# Substitutions in a nanobody against a bacterial nucleotidyl transferase domain protein

The site on this bacterial polymerase nucleotidyl transferase domain-containing protein mixes hydrophobic and charged side chains across helices and loops. A binder has to cover the nonpolar surface without stripping water from nearby charges and leaving them unpaired.

Target sequence: MRKKSRAEPVTLEKESVKNLLRTLMPELRRIYRVRSLALFGSVVRGEARARSDIDLLVEFEDADFPVSLLEFISLRNFLSDKLGRRVDLVEKQTLRPTLRERILREAESI

Starting nanobody (VHH): QVQLVESGGGLVQAGGSLRLSCAASGFTGLPINMRWYRQAPGKEREWVAAIDVLAGKIYYADSVKGRFTISRDNAKNTVYLQMNSLKPEDTAVYYCNVSALYSRNRLGDYWGQGTQVTVSA

In silico complex, binder last:
Amino acid sequence: MRKKSRAEPVTLEKESVKNLLRTLMPELRRIYRVRSLALFGSVVRGEARARSDIDLLVEFEDADFPVSLLEFISLRNFLSDKLGRRVDLVEKQTLRPTLRERILREAESI
Amino acid sequence: QVQLVESGGGLVQAGGSLRLSCAASGFTGLPINMRWYRQAPGKEREWVAAIDVLAGKIYYADSVKGRFTISRDNAKNTVYLQMNSLKPEDTAVYYCNVSALYSRNRLGDYWGQGTQVTVSA
């Protein structure tokens, strides 16, 4: 009876975040059509602070059919509630070219 | 519980037409995407057509554009796929898929059992 809107906040350490996300991957693949998920930003760089967002890079299976806005928002909210932290969710296909190289170089796959 | 039941498949000659139906029941969430997929023997499942309910947009895979039409009943219980100018390459099991939103963070994903379409040369 602990299923509420948000879990206890995950430790802002990259292996802790990655381990929790790995347990979620089967559901993300089945329901949200996630092909891949990667962690980037301050958590990966070891620079996260107590108020830092968890930055996630997502790729979906249906490359020719875009994920709807409601599906994307639902996924972001799901992840935020499971991690107990604010999630900044970015779709790989929509990355600006100027940011893409930096993000992809530091991103760590789940 | 949610059930999606496809019907309308069968054997048809190349150049012919079929109309698939997907009867939906048991939804308690809000349907937000309605899709048709297909899977040929030995191949991966691929999407064919989709309705994005929120955007009011319809999408087709390149391989079926101009030949297939996705639609839904005004009562919103049935999704259709009108398939014209059928080719042997369209032979597959066709699946209905619906994504339904239950809350801000809860999405349901539902699949039918499939209906066989066979197009003879």

Nothing here is measured in a laboratory: the structures, and the effects judged from them, are computed predictions. Numbering is sequential along each chain and follows no antibody scheme. Each candidate is made from, and compared with, the best design so far, called the parent.

## D52G, L54S and L107H

Taken together, these substitutions are predicted to disfavor binding. In the parent, binder Leu54 (CDR2) rests against target Leu70, and binder Leu107 (CDR3) against target Tyr32 and Glu71, while binder Asp52 only grazes target Ser68. The candidate has no reliable pose, so lost nonpolar packing is only a possible cause.

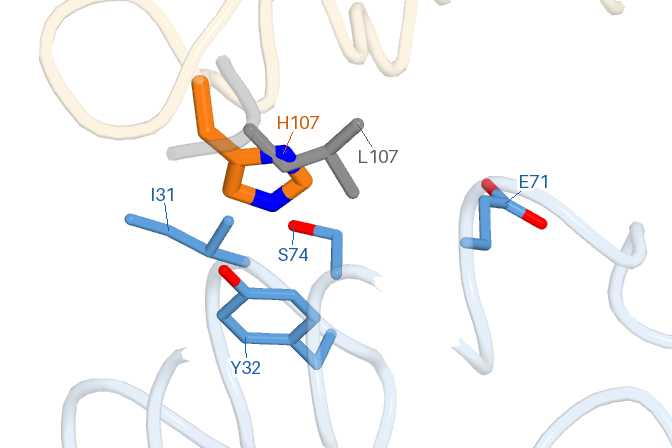
L107H overlaid on the parent's pose near target Tyr32 and Glu71, with the old side chain gray, the new one orange and target residues blue. Throughout, dashed lines are the polar contacts of just the one model drawn; the text counts only contacts that most of the models share.

## S99K, N105K and L107A

The takeaway for this set is that predicted binding deteriorates. In the parent's CDR3, Ser99 hydrogen-bonds to target Glu71, and Asn105 to target Asp81 and Tyr32. Lysines might seem suited to those acids, but they are much longer, and alanine removes most of the leucine's packing surface. The new contacts are unresolved.

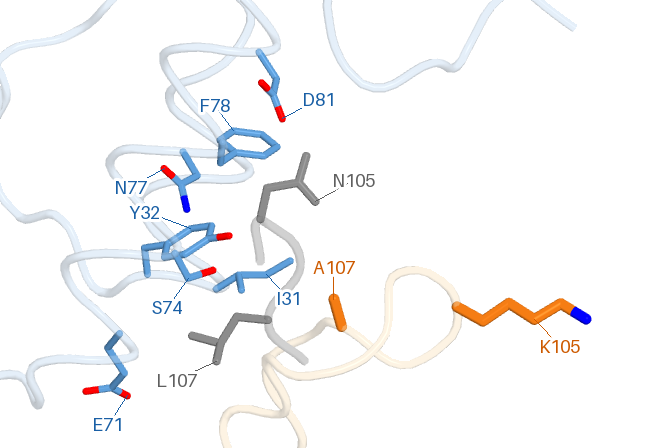
N105K and L107A overlaid on the parent's pose, with target Tyr32, Glu71 and Asp81.

## R104G and L107N

The expected effect on affinity is detrimental. Binder Arg104 (CDR3) forms a salt bridge with target Asp81 and a backbone hydrogen bond with target Asn77. Glycine cannot keep the bridge, and asparagine makes a packing position polar. Either could matter, but the candidate cannot be placed with confidence.

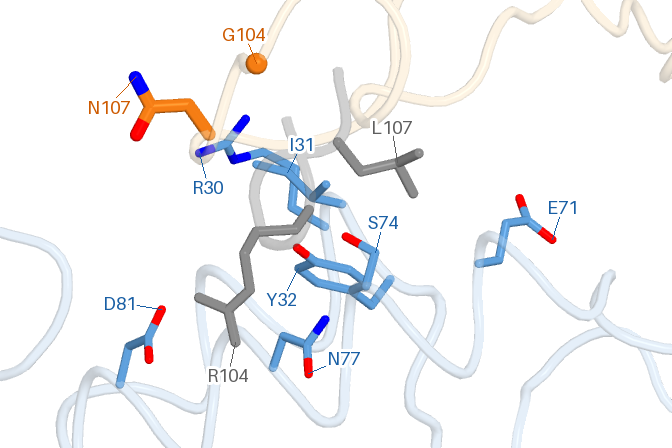
L107N and R104G overlaid on the parent's pose, with target Tyr32, Asn77 and Asp81.

## Y102L and D109S

Taken as a pair, these substitutions are predicted to favor binding, and both are carried forward. Binder position 102 (CDR3) makes no steady contact before or after. Binder Ser109 keeps the aspartate's packing on target Ile31 but gives up its salt bridge to target Arg33, while binder Leu107 gains a backbone hydrogen bond to target Tyr32. The bridge thus seems dispensable, and the loop may sit better.

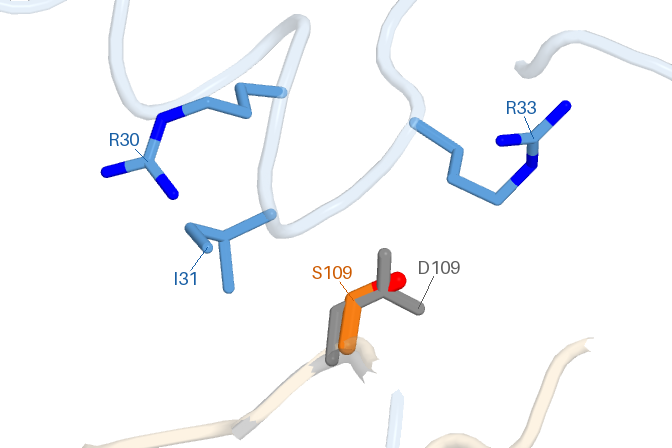
D109S with target Arg30, Ile31 and Arg33.

## R35H, R106Y and S109P

The takeaway here is that predicted binding deteriorates sharply. Binder Arg35 (CDR1) lies against target Phe65 and pairs with target Glu71, despite the like charge of target Arg33 nearby. Binder Arg106 (CDR3) only brushes the target. No dependable pose emerges, but the shorter, mostly neutral histidine could lose the ion pair, and proline could distort CDR3 beside target Ile31.

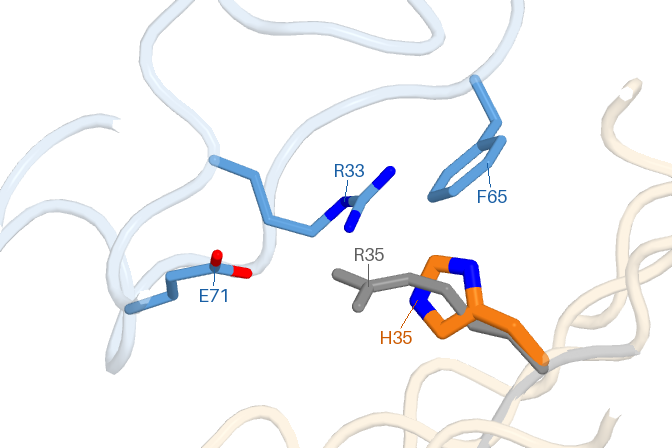
R35H overlaid on the parent's pose, with target Arg33, Phe65 and Glu71.

## Y59F, R104K and R106E

The predicted effect on affinity is unfavorable. Binder Tyr59 (CDR2) packs against target Phe65 and Pro66. Phenylalanine keeps its ring and lysine keeps the charge facing target Asp81, whereas glutamate reverses a charge in the same region. Repulsion is plausible, though the pose is too uncertain to show it.

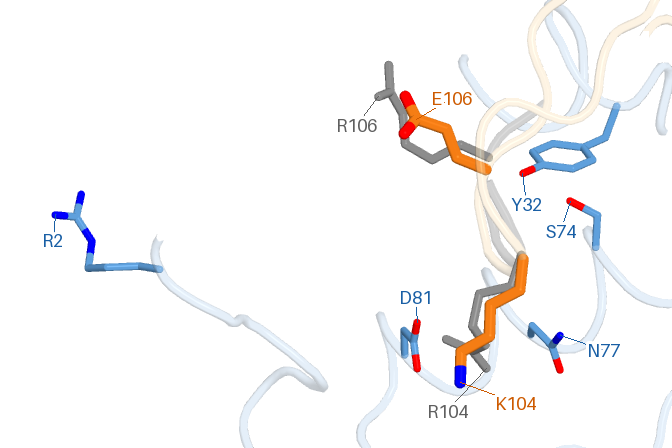
R104K and R106E with target Tyr32, Ser74, Asn77 and Asp81.

## Y59D and L107P

Together, these substitutions are predicted to disfavor binding strongly. Aspartate puts a charge where a ring covered target Phe65 and Pro66. Proline lacks an amide hydrogen and constrains the backbone where binder Leu107 hydrogen-bonds to target Tyr32. Both explanations are inferred from the parent, as the candidate has no trustworthy placement.

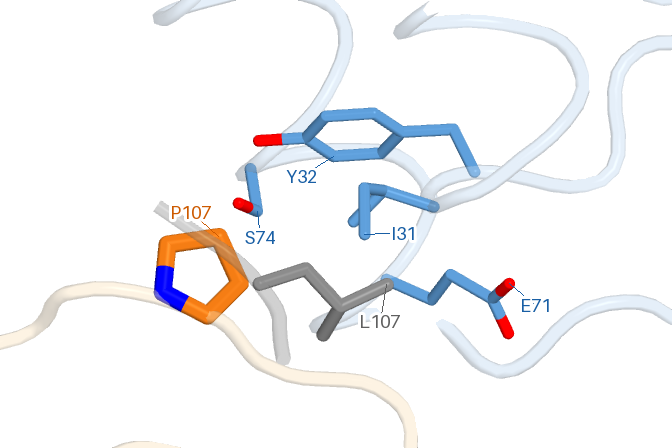
L107P overlaid on the parent's pose, with target Ile31, Tyr32 and Glu71.

## A50M, R104E and L107W

The upshot is that predicted binding deteriorates greatly. Binder Ala50 (CDR2) already touches target Phe65, and binder Leu107 fits against target Tyr32 and Glu71, so larger residues may crowd both sites. Glutamate could also turn the attraction to target Asp81 into repulsion. No reliable complex is available to separate these possibilities.

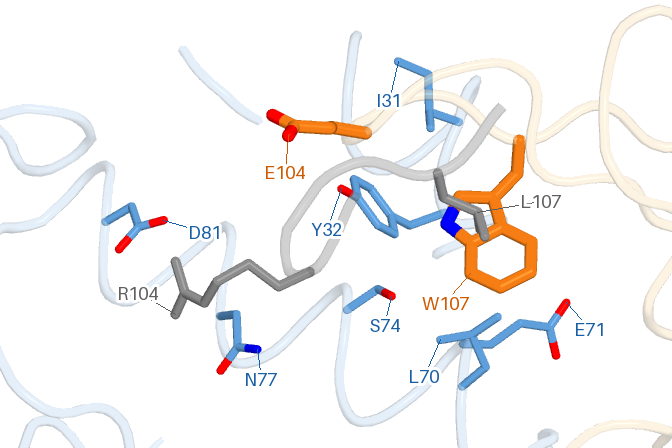
L107W and R104E with target Tyr32, Glu71, Asn77 and Asp81.

## Y59W and N105Q

The computed effect on affinity is detrimental. Binder Trp59 still covers target Phe65 and Pro66, and binder Gln105 retains the asparagine's contacts with target Tyr32, Asn77 and Asp81. Only the packing of binder Arg104 on target Asn77 disappears, so the contacts explain little.

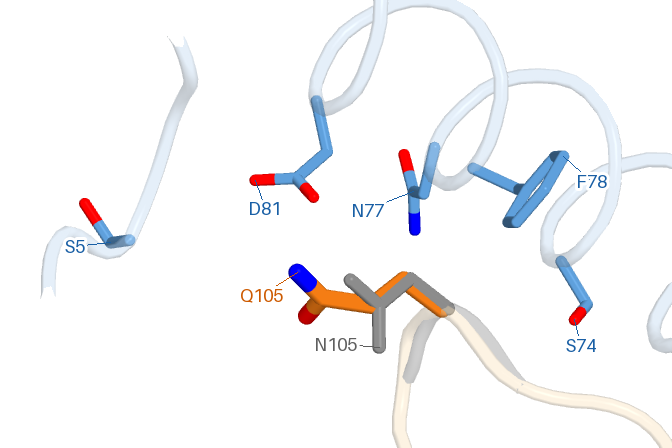
N105Q with target Ser74, Asn77, Phe78 and Asp81.

## D52F and Y59N

Taken jointly, these substitutions are expected to disfavor binding. A bulky ring replaces an aspartate that scarcely reaches target Ser68, and a small amide replaces the ring on target Phe65 and Pro66. The pose is uncertain, but an aromatic group elsewhere in CDR2 apparently does not compensate.

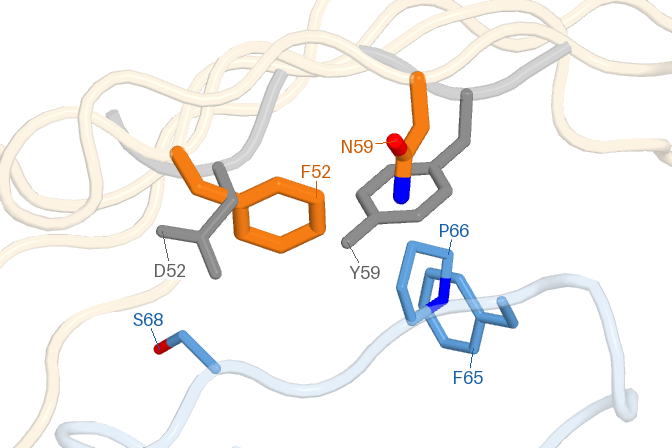
D52F and Y59N with target Phe65, Pro66 and Ser68.

## D52E, Y59A and G108R

The takeaway for this combination is that modelled binding weakens. Alanine removes the ring facing target Phe65 and Pro66, and glutamate lengthens the acid near target Ser68. Binder Gly108 has no stable contact, although arginine there might alter the shape of CDR3. Without a credible pose, the cause remains open.

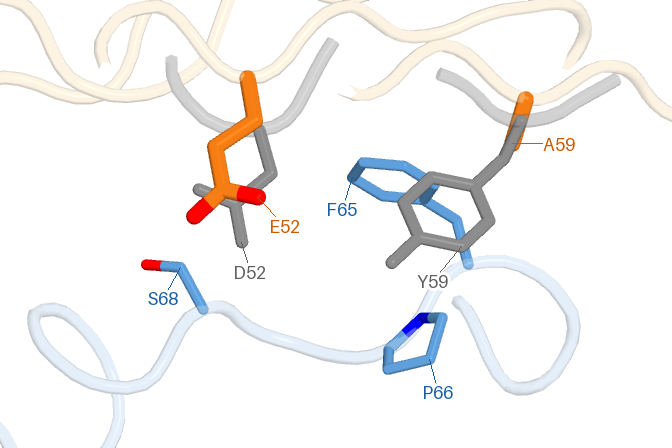
Y59A and D52E with target Phe65, Pro66 and Ser68.

## N105S, L107F and G108A

The expected effect on affinity is adverse. Binder Ser105 keeps the earlier hydrogen bonds and adds packing on target Phe78. Binder Phe107 extends to target Ile31, which binder Ala108 also skims. However, binder Ile32 loses target Glu71 and binder Ser109 loses target Ile31, suggesting that the added bulk displaces other packing.

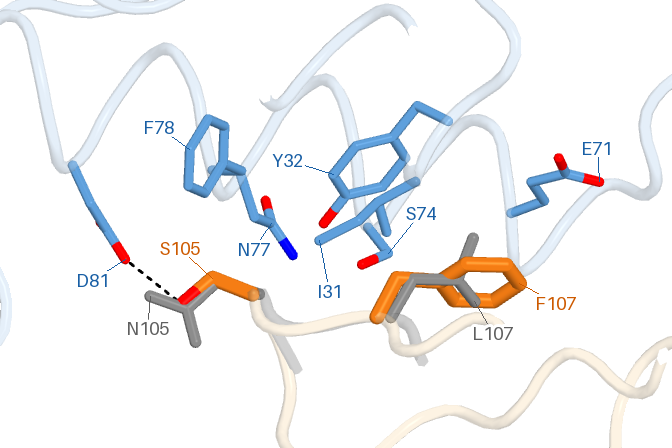
N105S and L107F with target Ile31, Tyr32, Phe78 and Asp81.

## S99G

Taken on its own, S99G is predicted to favor binding, and it is carried forward. In this parent, binder Ser99 no longer holds a steady target contact, and glycine makes none. Binder Leu107 gains packing on target Ser74, yet binder Arg35 loses its bridge to target Glu71, binder Ile32 and Tyr37 lose some packing, and binder Asp62 approaches the like-charged target Asp64. The contacts do not explain the gain; glycine may let CDR3 settle with less strain.

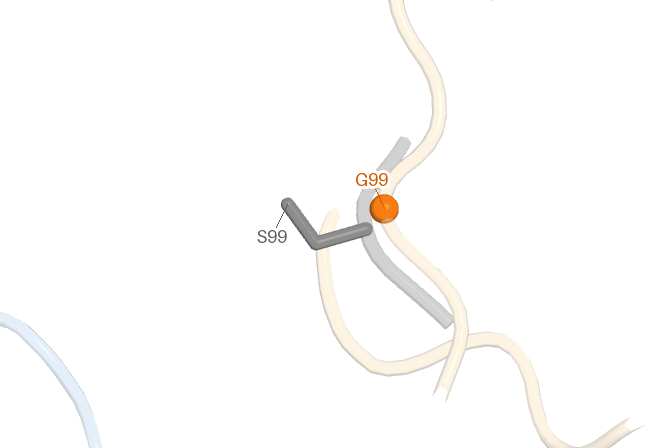
S99G, with no target residue close enough to be drawn.

## G56D, R104T and R106Y

The upshot is that predicted binding falls steeply. Threonine cannot reproduce the salt bridge from binder Arg104 to target Asp81, and tyrosine replaces an arginine whose backbone now bonds to target Ser74. Binder Gly56 makes no steady contact, but aspartate could strain CDR2. The candidate's placement is too doubtful to assign a cause.

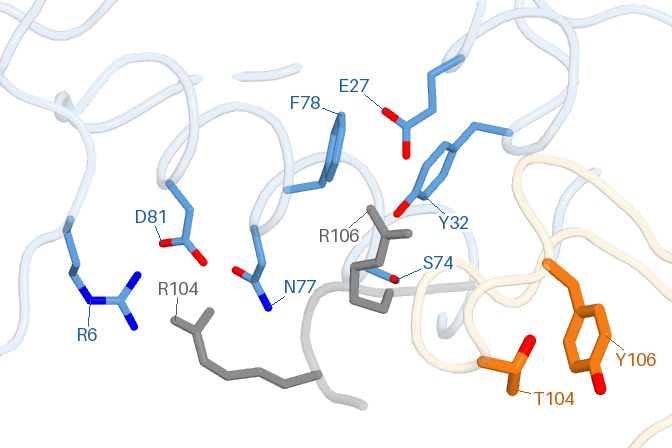
R104T and R106Y overlaid on the parent's pose, with target Ser74, Asn77, Phe78 and Asp81.

## A50T, Y59F and R106Q

The predicted effect on affinity is strongly detrimental. Binder Phe59 preserves the ring's packing, but binder Thr50 hardly meets target Phe65, and binder Asn33 (CDR1) loses that residue too. Binder Gln106 lacks the backbone bond to target Ser74. Looser contact at these sites may outweigh the restored bridge between binder Arg35 and target Glu71.

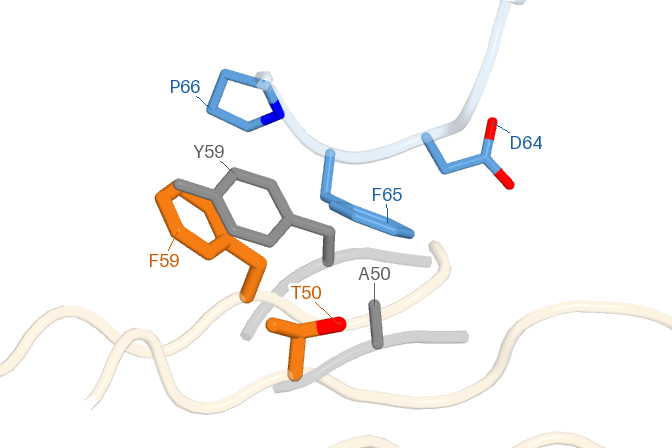
Y59F and A50T with target Asp64, Phe65 and Pro66.

## R104N, N105G and R106Y

Taken together, these substitutions are predicted to favor binding strongly, and all are carried forward. Binder Asn104 gives up target Asn77 and Asp81 and just grazes target Arg2. Binder Gly105 trades the asparagine's contacts for a backbone hydrogen bond to target Ser74, previously made from position 106. Binder Tyr106 now packs against target Lys4, Phe78 and Asp81 and hydrogen-bonds to that aspartate, while binder Leu101 regains target Leu70.

Tyrosine suits this mixed patch by offering both a ring and a hydroxyl. Because R106Y also occurs in two much poorer candidates, its value probably depends on context, perhaps on the flexible glycine beside it.

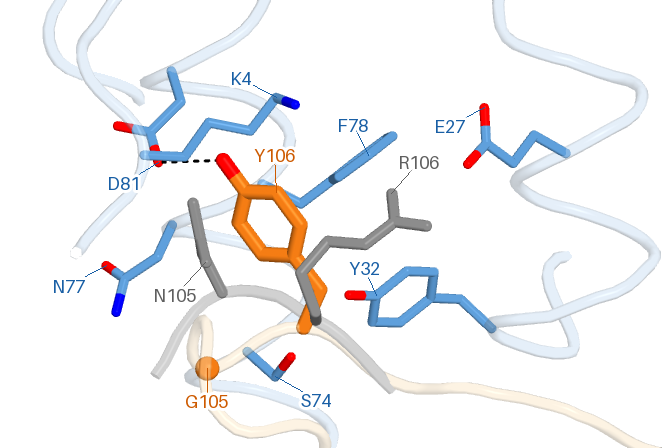
R106Y and N105G with target Lys4, Ser74, Phe78 and Asp81.

## Y59K and L101R

The takeaway for this pair is that predicted binding deteriorates sharply. Binder Lys59 hydrogen-bonds to the backbone of target Asp64 and still touches target Phe65, but leaves target Pro66. Binder Arg101 keeps the contact with target Leu70 while bringing charge to a nonpolar spot. Binder Asn33 and Arg35 lose target Phe65, and binder Trp47 loses target Asp62, so the new bond seems a poor exchange for packing.

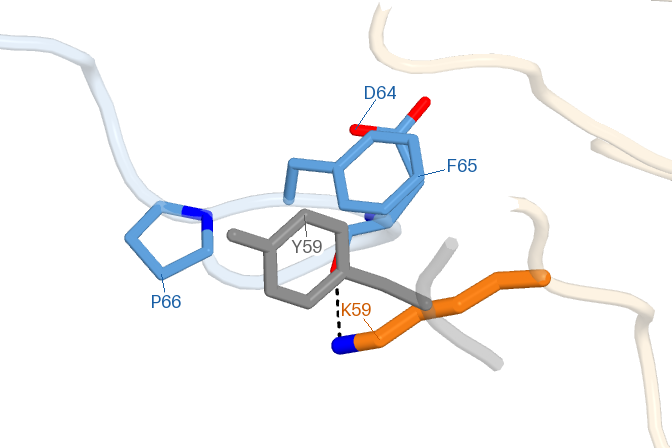
Y59K with target Asp64, Phe65 and Pro66.

## N33I and L54F

The expected effect on affinity is severely detrimental. Binder Ile33 stays against target Phe65 but cannot supply the asparagine's hydrogen bond to target Glu71. Binder Phe54 packs on target Leu70, which the leucine barely reached, as binder Leu101 loses it. Binder Ile32 and Tyr106 also lose target Glu71 and Lys4, respectively. These losses apparently outweigh the renewed salt bridge from binder Arg35 and added contacts from binder Leu107.

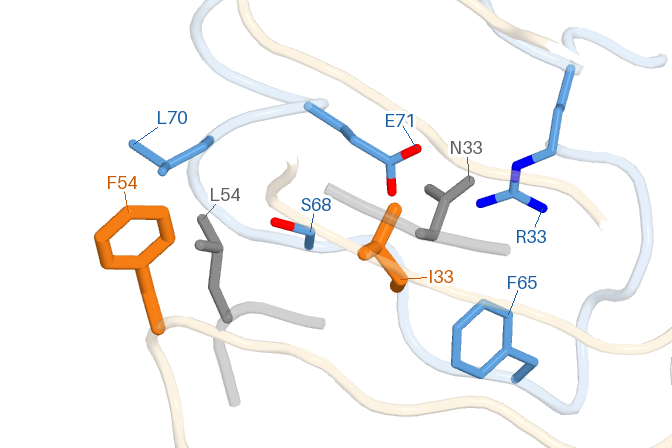
N33I and L54F with target Phe65, Leu70 and Glu71.

## The design with S99G, Y102L, R104N, N105G, R106Y and D109S

The best design overall carries these six substitutions, all in CDR3. It is predicted to bind far better than the starting nanobody, and its interface is modelled with confidence.

Final sequence: QVQLVESGGGLVQAGGSLRLSCAASGFTGLPINMRWYRQAPGKEREWVAAIDVLAGKIYYADSVKGRFTISRDNAKNTVYLQMNSLKPEDTAVYYCNVGALLSNGYLGSYWGQGTQVTVSA

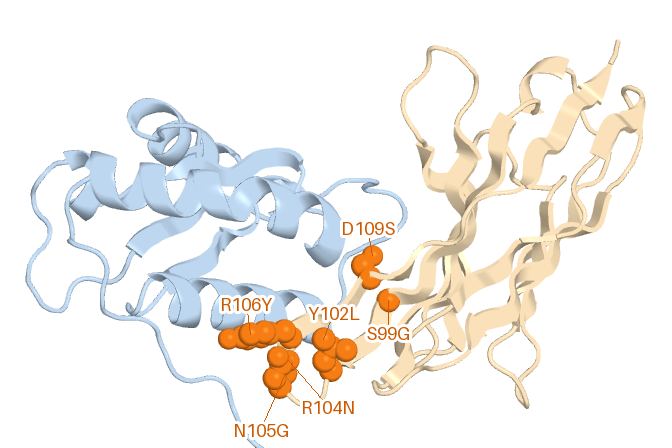
The whole final complex, with the target pale blue, the binder pale orange and side chains that differ from the start as orange spheres.

The predictions favor a binder that surrounds target Phe65 using Asn33, Arg35, framework Trp47, a small Ala50 and an aromatic Tyr59, with Asn33 also providing a polar partner for target Glu71. In CDR3 they favor Leu101 against target Leu70, Leu107 against target Tyr32, Glu71 and Ser74, and a small Ser109 against target Ile31. Glycine is preferred to serine at binder position 99, the only substitution tested alone. Binder Asn104, Gly105 and Tyr106 are favored as a unit that brings a ring and a hydrogen bond to target Phe78 and Asp81.

The predictions argue against replacing binder Tyr59 or Leu107, since every candidate doing so fares worse, although always alongside other substitutions. They also discourage enlarging binder position 50 or putting charge at nonpolar contacts. Salt bridges are a weak guide here: the final design keeps none of the starting ones and relies instead on close packing and hydrogen bonds.